# Mutations in a minibinder against a TfoX N-terminal domain-containing protein

The binder covers a surface of strands and adjoining loops on a TfoX N-terminal domain-containing protein from unclassified Actinomycetota. This surface mixes methionines and aromatic side chains with charged residues, and the 82-residue helical binder meets it with its first two helices.

Target sequence: MAALLERLPSDPKLGLATMFRSPAISWGGTVVAFAGRRRRVIVKLTLGRAAELIDAGRAEPVTMGRRTMREWAAIPAVGAGEEAIEAWLPYVAEGVANAQPH

Starting binder: QSIAELAKEILEEVAKSASPSEALNHLNFLREFLSEQQPSKVLDRLINSIIRGFRNGKLSKKEVIRLILRAVKEHERELRSQ

Co-folded model of the target and the binder:
Amino acid sequence: MAALLERLPSDPKLGLATMFRSPAISWGGTVVAFAGRRRRVIVKLTLGRAAELIDAGRAEPVTMGRRTMREWAAIPAVGAGEEAIEAWLPYVAEGVANAQPH
Amino acid sequence: QSIAELAKEILEEVAKSASPSEALNHLNFLREFLSEQQPSKVLDRLINSIIRGFRNGKLSKKEVIRLILRAVKEHERELRSQ
């Protein structure tokens, strides 16, 4: 999460947070992304955008038990280290943009 | 697992939160979960009011957890009686 935050455009409302005891990124006090299991970044998107990525095989559903959080998507790592960070960055940036007012 | 049982799991994370900010992160996630899985205008208003009370310092973390769990359980009971 810290490496992702470093690469995002500078914004005083961006910050590190904690969600489900995992590292997270917030904007204006709202969590937009957090670390998931199995090298996933869990991002809050829109209903349509999350579904689009899942249907394309680029993300996985986020669940609580058998129930799905349909605005969220779990983005698997692409490669390792810096490669994975660069690959996650556009999705996290989408989450940040969606959290901002018009 | 029932909606109330899953809500209780998220509320356990609220209870374990080290700060009001972390508690709010889990409460906001819970609100989204309930809004999606158990759509109800009445329940949504009640959950939002309880979370607002926590944010404004009118309700403690323990009070918020108790009130939300009660609201969810009572709402489930009402649905089953229809």
């Amino acid at each position: 999460m810290a490496a992702l935050l470093e690469r995002l455009p500078s914004d005083p409302k961006l910050g590190l947070a904690t969600m489900f005891r995992s590292p997270a990124i917030s904007w204006g006090g709202t969590v937009v992304a957090f670390a998931g299991r199995r090298r996933r970044v869990i991002v809050k998107l829109t209903l349509g955008r999350a579904a689009e990525l899942i249907d394309a095989g680029r993300a996985e559903p986020v669940t609580m038990g058998r129930r799905t959080m349909r605005e969220w998507a779990a983005i698997p790592a692409v490669g390792a280290g810096e490669e994975a960070i660069e690959a996650w960055l556009p999705y996290v940036a989408e989450g940040v943009a969606n959290a901002q007012p018009h | 697992q029932s909606i109330a049982e899953l809500a209780k799991e998220i509320l356990e994370e609220v209870a374990k939160s080290a700060s009001p900010s972390e508690a709010l992160n889990h409460l906001n996630f819970l609100r989204e979960f309930l809004s999606e899985q158990q759509p109800s205008k009445v329940l949504d208003r009640l959950i939002n009011s309880i979370i607002r009370g926590f944010r404004n310092g009118k309700l403690s973390k323990k009070e918020v957890i108790r009130l939300i769990l009660r609201a969810v359980k009572e709402h489930e009971r009402e649905l089953r009686s229809q």

All structures and binding effects described here come from computation, not experiment. Mutations are always in the binder, and each variant is built on and compared with the running best, initially the starting binder.

## 1. I3T and F33L

For I3T with F33L, predicted binding is sharply down. In helix 2, Phe33 lies against target Met64, Arg67 and Met69, whereas the smaller leucine reaches only Met69. In helix 1, threonine keeps little of Ile3's packing on target Arg67. Both mutations remove nonpolar contact, and either could contribute.

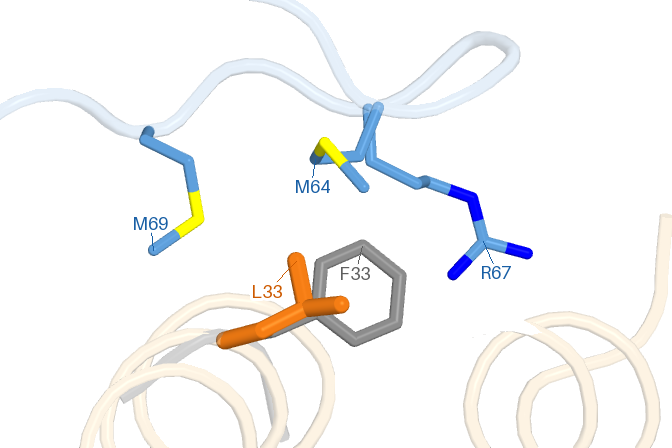
F33L beside target Met64, Arg67 and Met69, with the old side chain in gray, the new one in orange and target residues in blue. The close-ups each come from a single predicted structure, whose polar contacts are dashed; only those that persist from model to model count as bonds in the text.

## 2. L6D and H26V

Carrying L6D and H26V, the modelled complex appears about as stable as the running best. Asp6 in helix 1 trades leucine's packing on target Met64 and Arg67 for a salt bridge to Arg67. Val26 in helix 2 still touches target Phe20 but cannot make histidine's hydrogen bond to its backbone. New hydrogen bonds from binder Gln1 and Glu22 may help offset the losses. Neither mutation is kept.

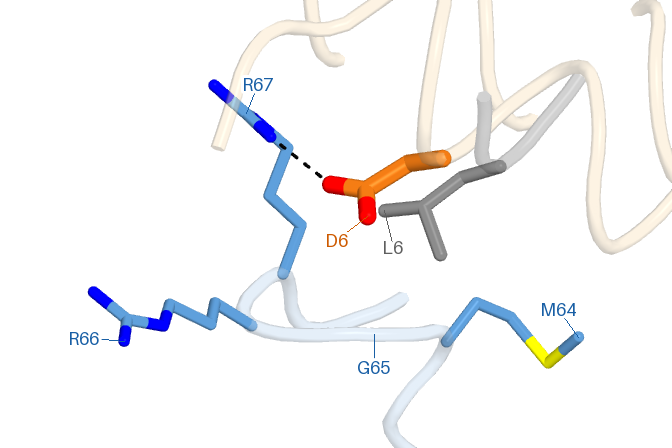
L6D with target Met64, Gly65, Arg66 and Arg67.

## 3. L6D, Q37H and L79R

With L6D, Q37H and L79R, the design is predicted to bind much like the running best. Asp6 again exchanges packing for a salt bridge to target Arg67, apparently a roughly even trade. In helix 2, His37 reproduces glutamine's contact with target Arg67 and its hydrogen bond to the Thr68 backbone. Position 79, in helix 4, makes no lasting target contact with either side chain. The running best stands.

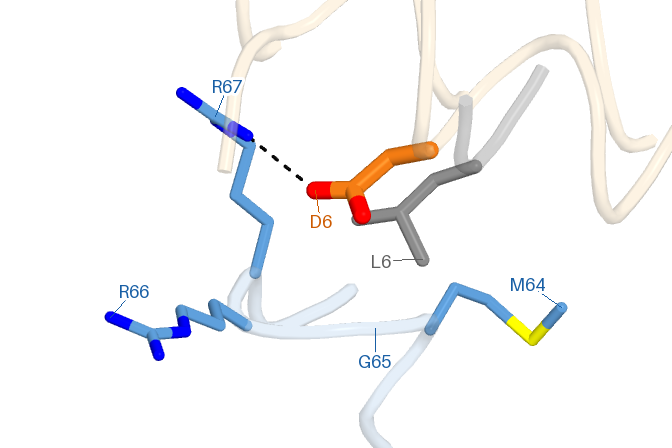
L6D near target Met64 and the stretch from Gly65 to Arg67.

## 4. N25L and F33Y

Against the running best, N25L with F33Y lowers predicted affinity. Leu25 in helix 2 spreads over target Met19, Gly29, Thr30 and Val31, but gives up asparagine's hydrogen bond to the Thr18 backbone. Tyr33 retains only target Met69, suggesting that its hydroxyl fits poorly in phenylalanine's place. Binder Ile10 also loses target Met64, and binder Glu32 loses its hydrogen bond to target Trp72.

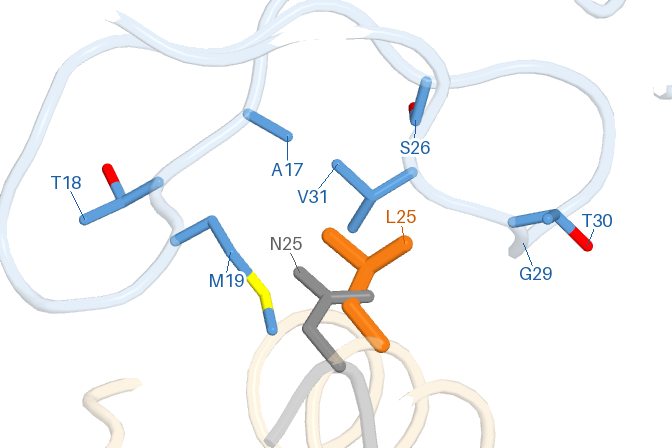
N25L among target residues including Thr18, Met19, Gly29, Thr30 and Val31.

## 5. E13R and F33Y

After E13R and F33Y, predicted affinity is far lower. The complex cannot be modelled reliably, so only the former contacts offer clues. Glu13 in helix 1 rests on target Phe20 and pairs with Arg21. An arginine there would plausibly turn that attraction into repulsion, on top of the change at Phe33.

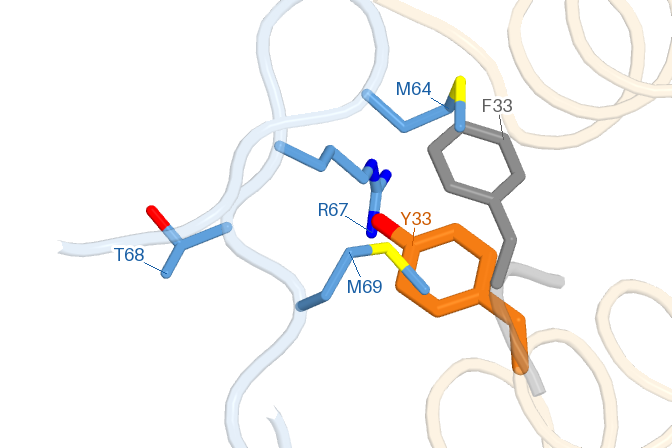
F33Y with target Met64, Arg67, Thr68 and Met69.

## 6. F29A and F33L

In silico, the F29A and F33L variant's affinity declines steeply, and its placement is uncertain. Phe29 sits at the center of helix 2's binding face, against target Met19, Phe20, Met64, Met69 and Trp72. Removing its ring while shrinking Phe33, one turn away, probably leaves much of this hydrophobic patch unfilled.

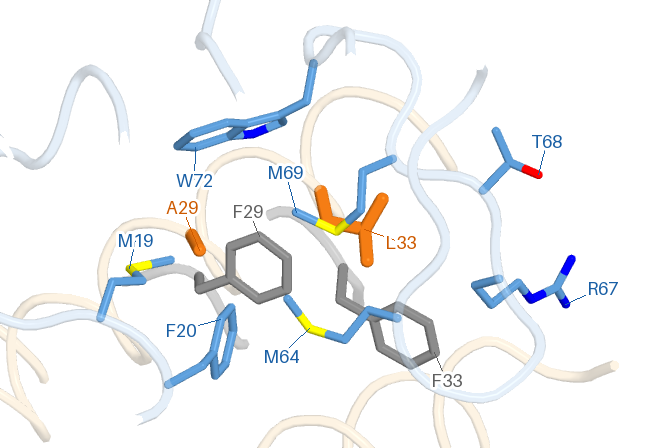
F29A and F33L facing target residues including Met19, Phe20, Met64, Met69 and Trp72.

## 7. Q1D, N25D and E36H

The prediction for Q1D, N25D and E36H is a large drop in binding, with no dependable model of the complex. Binder Gln1, at the N-terminus, only grazes the target. Asp25 lacks the amide donor that can bond to the target Thr18 backbone. His36 in helix 2 removes glutamate's salt bridge to target Arg70 and may disturb the hydrogen bond to its backbone. These effects cannot be separated.

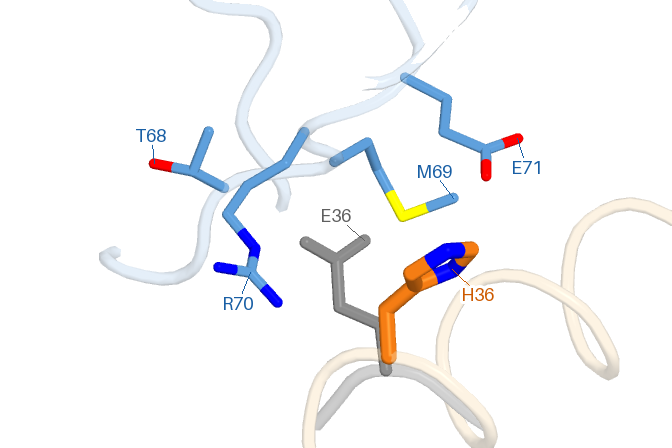
E36H, overlaid on the earlier design's pose, with target Thr68, Met69, Arg70 and Glu71.

## 8. F29L and E32L

With F29L and E32L, the modelled complex appears far less stable than the running best, and its arrangement is unresolved. Leucine offers less surface than Phe29 to the target's methionines and aromatic rings. At position 32, also in helix 2, it can make neither glutamate's salt bridge to target Lys44 nor its hydrogen bond to Trp72. Hydrophobicity alone seems insufficient for this pair of positions.

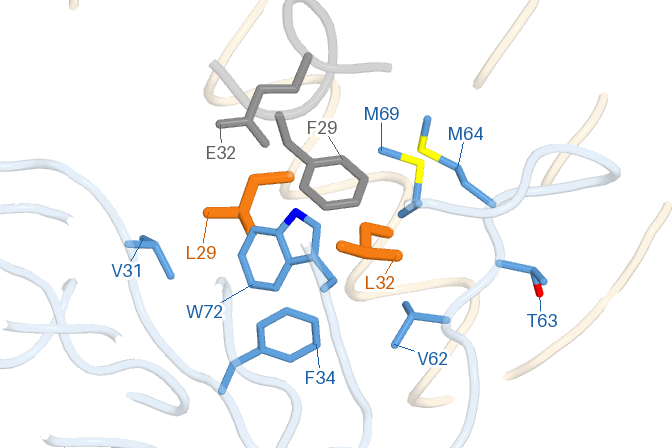
F29L and E32L near target residues including Phe34, Val62, Met64, Met69 and Trp72.

## 9. I3V and K16I

Carrying I3V and K16I, the design is predicted to be a stronger binder than the running best. Val3 preserves the packing on target Arg67. In helix 1, Lys16 holds a positive charge near target Arg21, whereas isoleucine lies against that arginine. Relief of repulsion is a likely explanation, although neither mutation is tested alone. Binder His26 also gains contact with target Met19. Both mutations are carried forward.

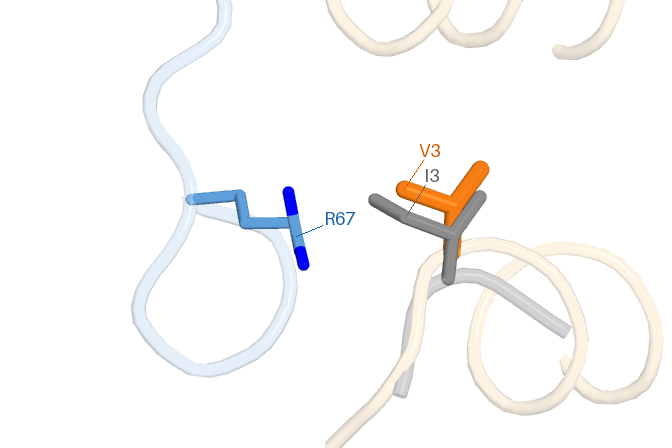
I3V beside target Arg67.

## 10. S2D, E13W and F33I

Relative to the running best, S2D, E13W and F33I greatly reduce predicted affinity. Position 2, near the N-terminus, only brushes target Arg67 before and after. Trp13 touches target Phe20 and Arg21 but forfeits the salt bridge, and Ile33 reaches only target Met69. Binder Val3 and Ile16 lose their arginine contacts too, so the disturbance appears to spread along helix 1.

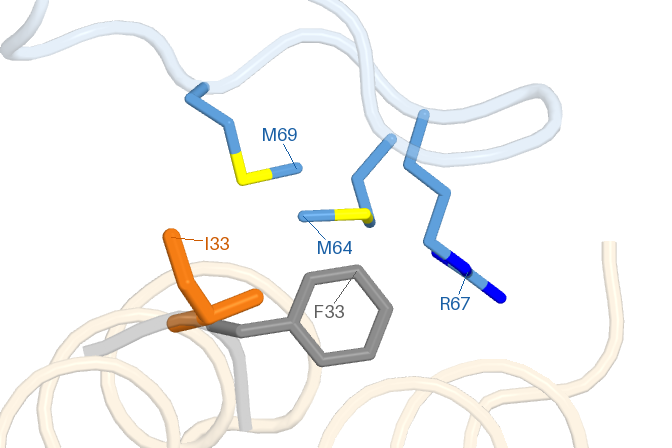
F33I with target Met64, Arg67 and Met69.

## 11. E13N and E36F

After E13N and E36F, computed affinity is much lower. Asn13 stays on target Phe20 but has no charge to pair with Arg21. Phe36 lies against target Arg70 and Glu71, losing the salt bridge, the backbone hydrogen bond and the Met69 contact. The new ring packing apparently does not compensate for polar losses on both helices.

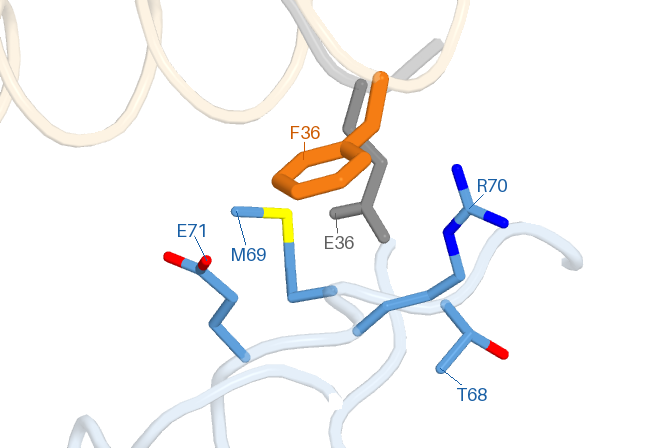
E36F alongside target Thr68, Met69, Arg70 and Glu71.

## 12. V3N, L6Y and N25Q

In silico, the V3N, L6Y and N25Q variant falls far below the running best in affinity. Asn3 replaces packing on target Arg67 with a hydrogen bond. Tyr6 keeps leucine's contacts while adding target Gly65 and a hydrogen bond to the Arg66 backbone. Gln25, one carbon longer than asparagine, retains target Val31 but loses Met19 and the Thr18 backbone bond. That loss may matter, but the contacts do not fully explain so large a decline.

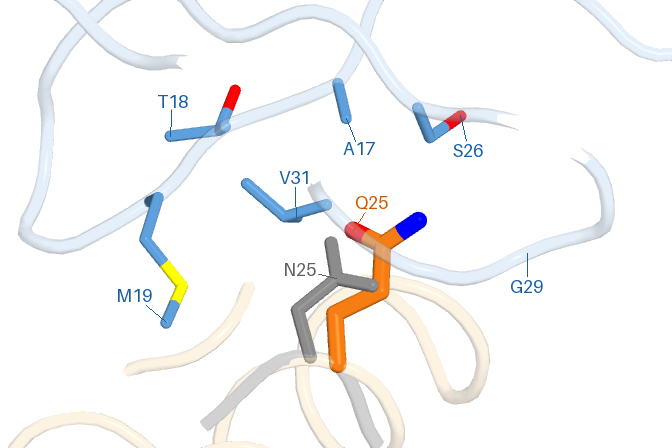
N25Q among target residues including Thr18, Met19 and Val31.

## 13. I10F, E32Q and F33E

For I10F, E32Q and F33E, predicted binding is strongly down, and no reliable pose emerges. Phe10 adds bulk in helix 1 where isoleucine meets target Met64, and Gln32 removes the charge that pairs with target Lys44. Glu33 would place a carboxylate between target Met64 and Met69, probably a costly setting despite nearby Arg67.

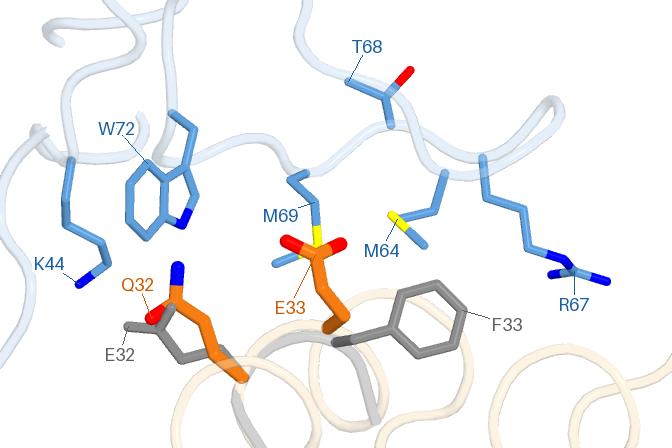
E32Q and F33E, overlaid on the earlier design's pose, with target residues including Lys44, Met64, Arg67, Met69 and Trp72.

## 14. E13D and F33L

Carrying E13D and F33L, the modelled complex appears much less stable than the running best, and its geometry is uncertain. Asp13 keeps the charge but may be too short to reach target Arg21 while resting on Phe20. Leu33 again removes the ring that spans target Met64, Arg67 and Met69. Preserving chemical class seems not to be enough here.

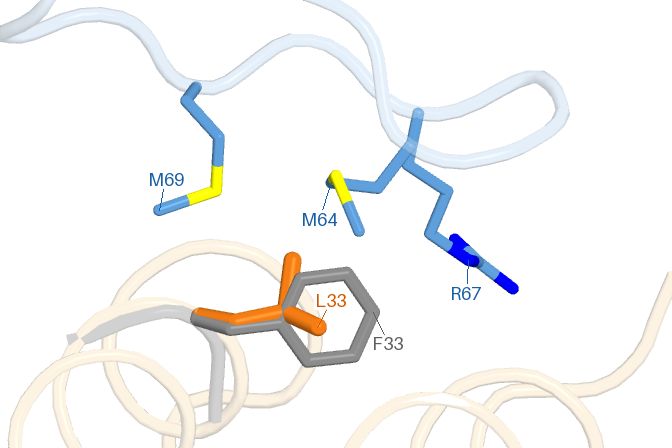
F33L facing target Met64, Arg67 and Met69.

## 15. F29Q, E36D and Q37Y

With F29Q, E36D and Q37Y, the design is expected to bind far more weakly than the running best. No trustworthy pose shows the new contacts. Gln29 would bring a polar amide into the target's hydrophobic patch, Asp36 shortens the reach toward target Arg70, and Tyr37 may disrupt the hydrogen bond to the target Thr68 backbone.

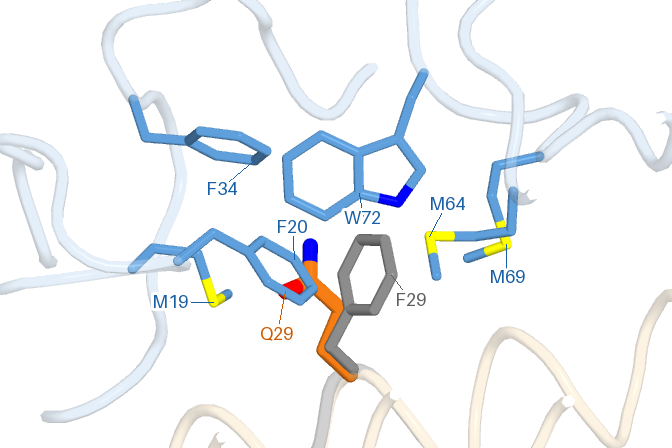
F29Q, overlaid on the earlier design's pose, with target Met19, Phe20, Phe34, Met64, Met69 and Trp72.

## 16. E36Q and Q37H

With the running best as the baseline, E36Q and Q37H raise predicted affinity. Gln36 loses the salt bridge and target Met69, yet still lies against Arg70 and bonds to its backbone. Length and hydrogen bonding may therefore matter more than charge at this position. His37 keeps glutamine's contacts and adds packing on target Thr68. Q37H also appears in the neutral variant 3, and the source of the gain remains unclear. Both mutations are carried forward.

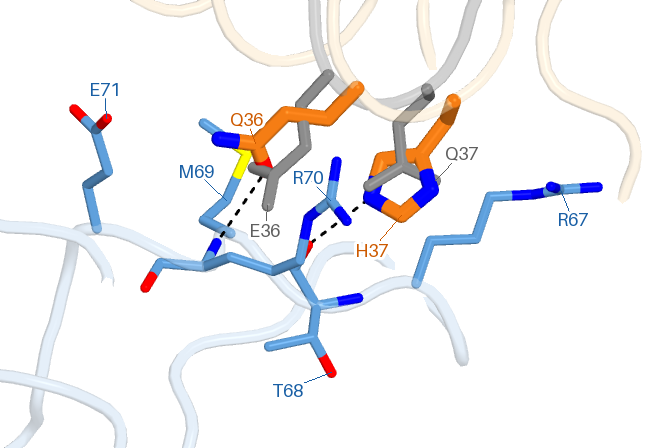
E36Q and Q37H along the target stretch from Arg67 to Glu71.

## 17. H26N, F29W and L46K

After H26N, F29W and L46K, predicted affinity is higher. Trp29 keeps all of phenylalanine's partners and extends to target Phe34 and Val62, plausibly filling the hydrophobic patch more completely. Asn26 loses target Met19 but retains the packing and backbone hydrogen bond at Phe20. Position 46, in helix 3, has no stable target contact in either form.

Elsewhere, binder Ile10 gains target Phe20, binder Glu22 bonds to the target Arg21 backbone, and binder His37 loses its packing on target Thr68. No mutation is isolated, and all three are carried forward.

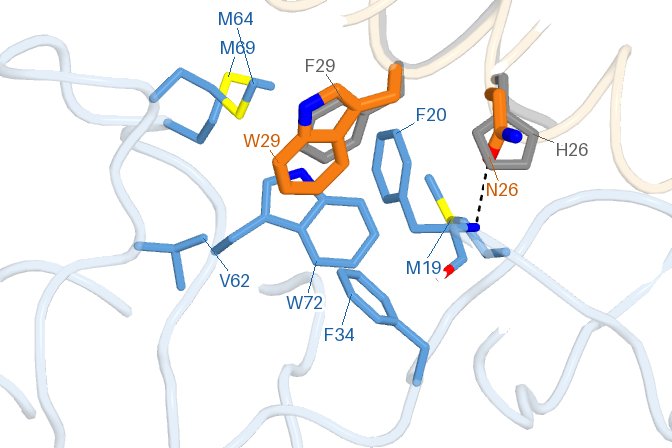
F29W and H26N with target Met19, Phe20, Phe34, Val62, Met64, Met69 and Trp72.

## 18. N26F and E32A

In silico, the N26F and E32A variant's affinity declines relative to the running best. Phe26 touches target Met19 and Phe20 but cannot hydrogen bond to the Phe20 backbone. Ala32 loses the interactions with target Lys44 and Trp72 and scarcely reaches Met69. These losses seem to outweigh both the removal of a negative charge near target Glu71 and new hydrogen bonds to the target Gly29 backbone.

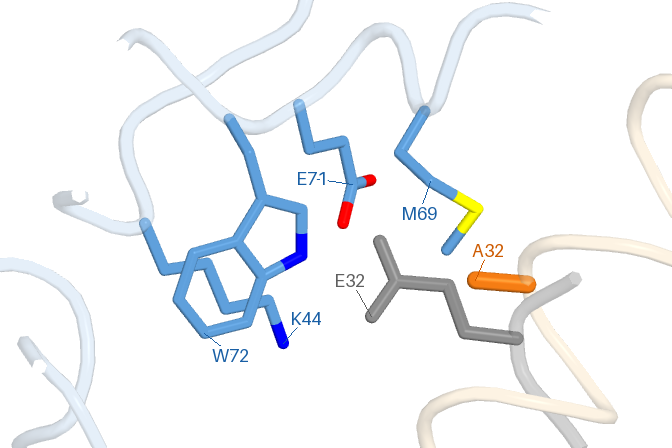
E32A with target Lys44, Met69, Glu71 and Trp72.

## Final design

Variant 17 is the best overall, carrying I3V, K16I, H26N, F29W, E36Q, Q37H and L46K. It is predicted to bind far better than the starting binder, with a confidently modelled interface.

Final sequence: QSVAELAKEILEEVAISASPSEALNNLNWLREFLSQHQPSKVLDRKINSIIRGFRNGKLSKKEVIRLILRAVKEHERELRSQ

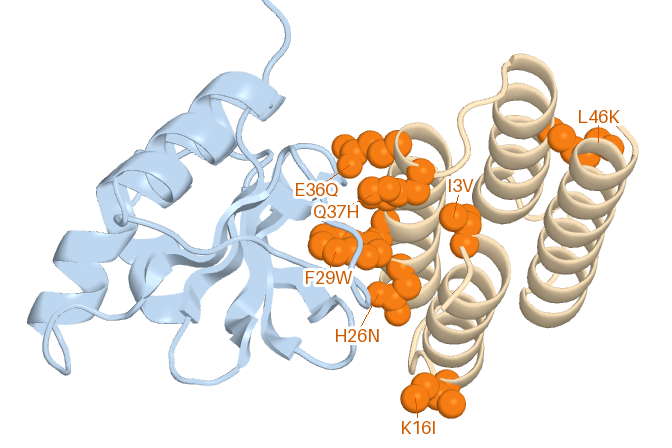
The final complex, with the target in pale blue, the binder in pale orange and side chains that differ from the start as orange spheres.

## What the target wants from a binder

The predictions favor an aromatic center on helix 2: tryptophan at binder position 29, covering the target's methionines and rings, and phenylalanine at 33, spanning target Met64, Arg67 and Met69. Helix 1 supports it with nonpolar Val3, Leu6, Ile10 and Ile16, although position 6 appears to tolerate aspartate.

Around this center, they favor binder Glu13 against target Arg21, and binder Glu32 against target Lys44 and Trp72. Binder Asn25, Asn26, Gln36 and His37 supply hydrogen bonds to the target backbone at Thr18, Phe20, Arg70 and Thr68, respectively.

The predictions argue against smaller or polar side chains at binder position 29, replacement of Phe33, Glu13, Asn25 or Glu32, and positive charge beside target Arg21. Because every variant combines mutations, these preferences are inferred from patterns across variants.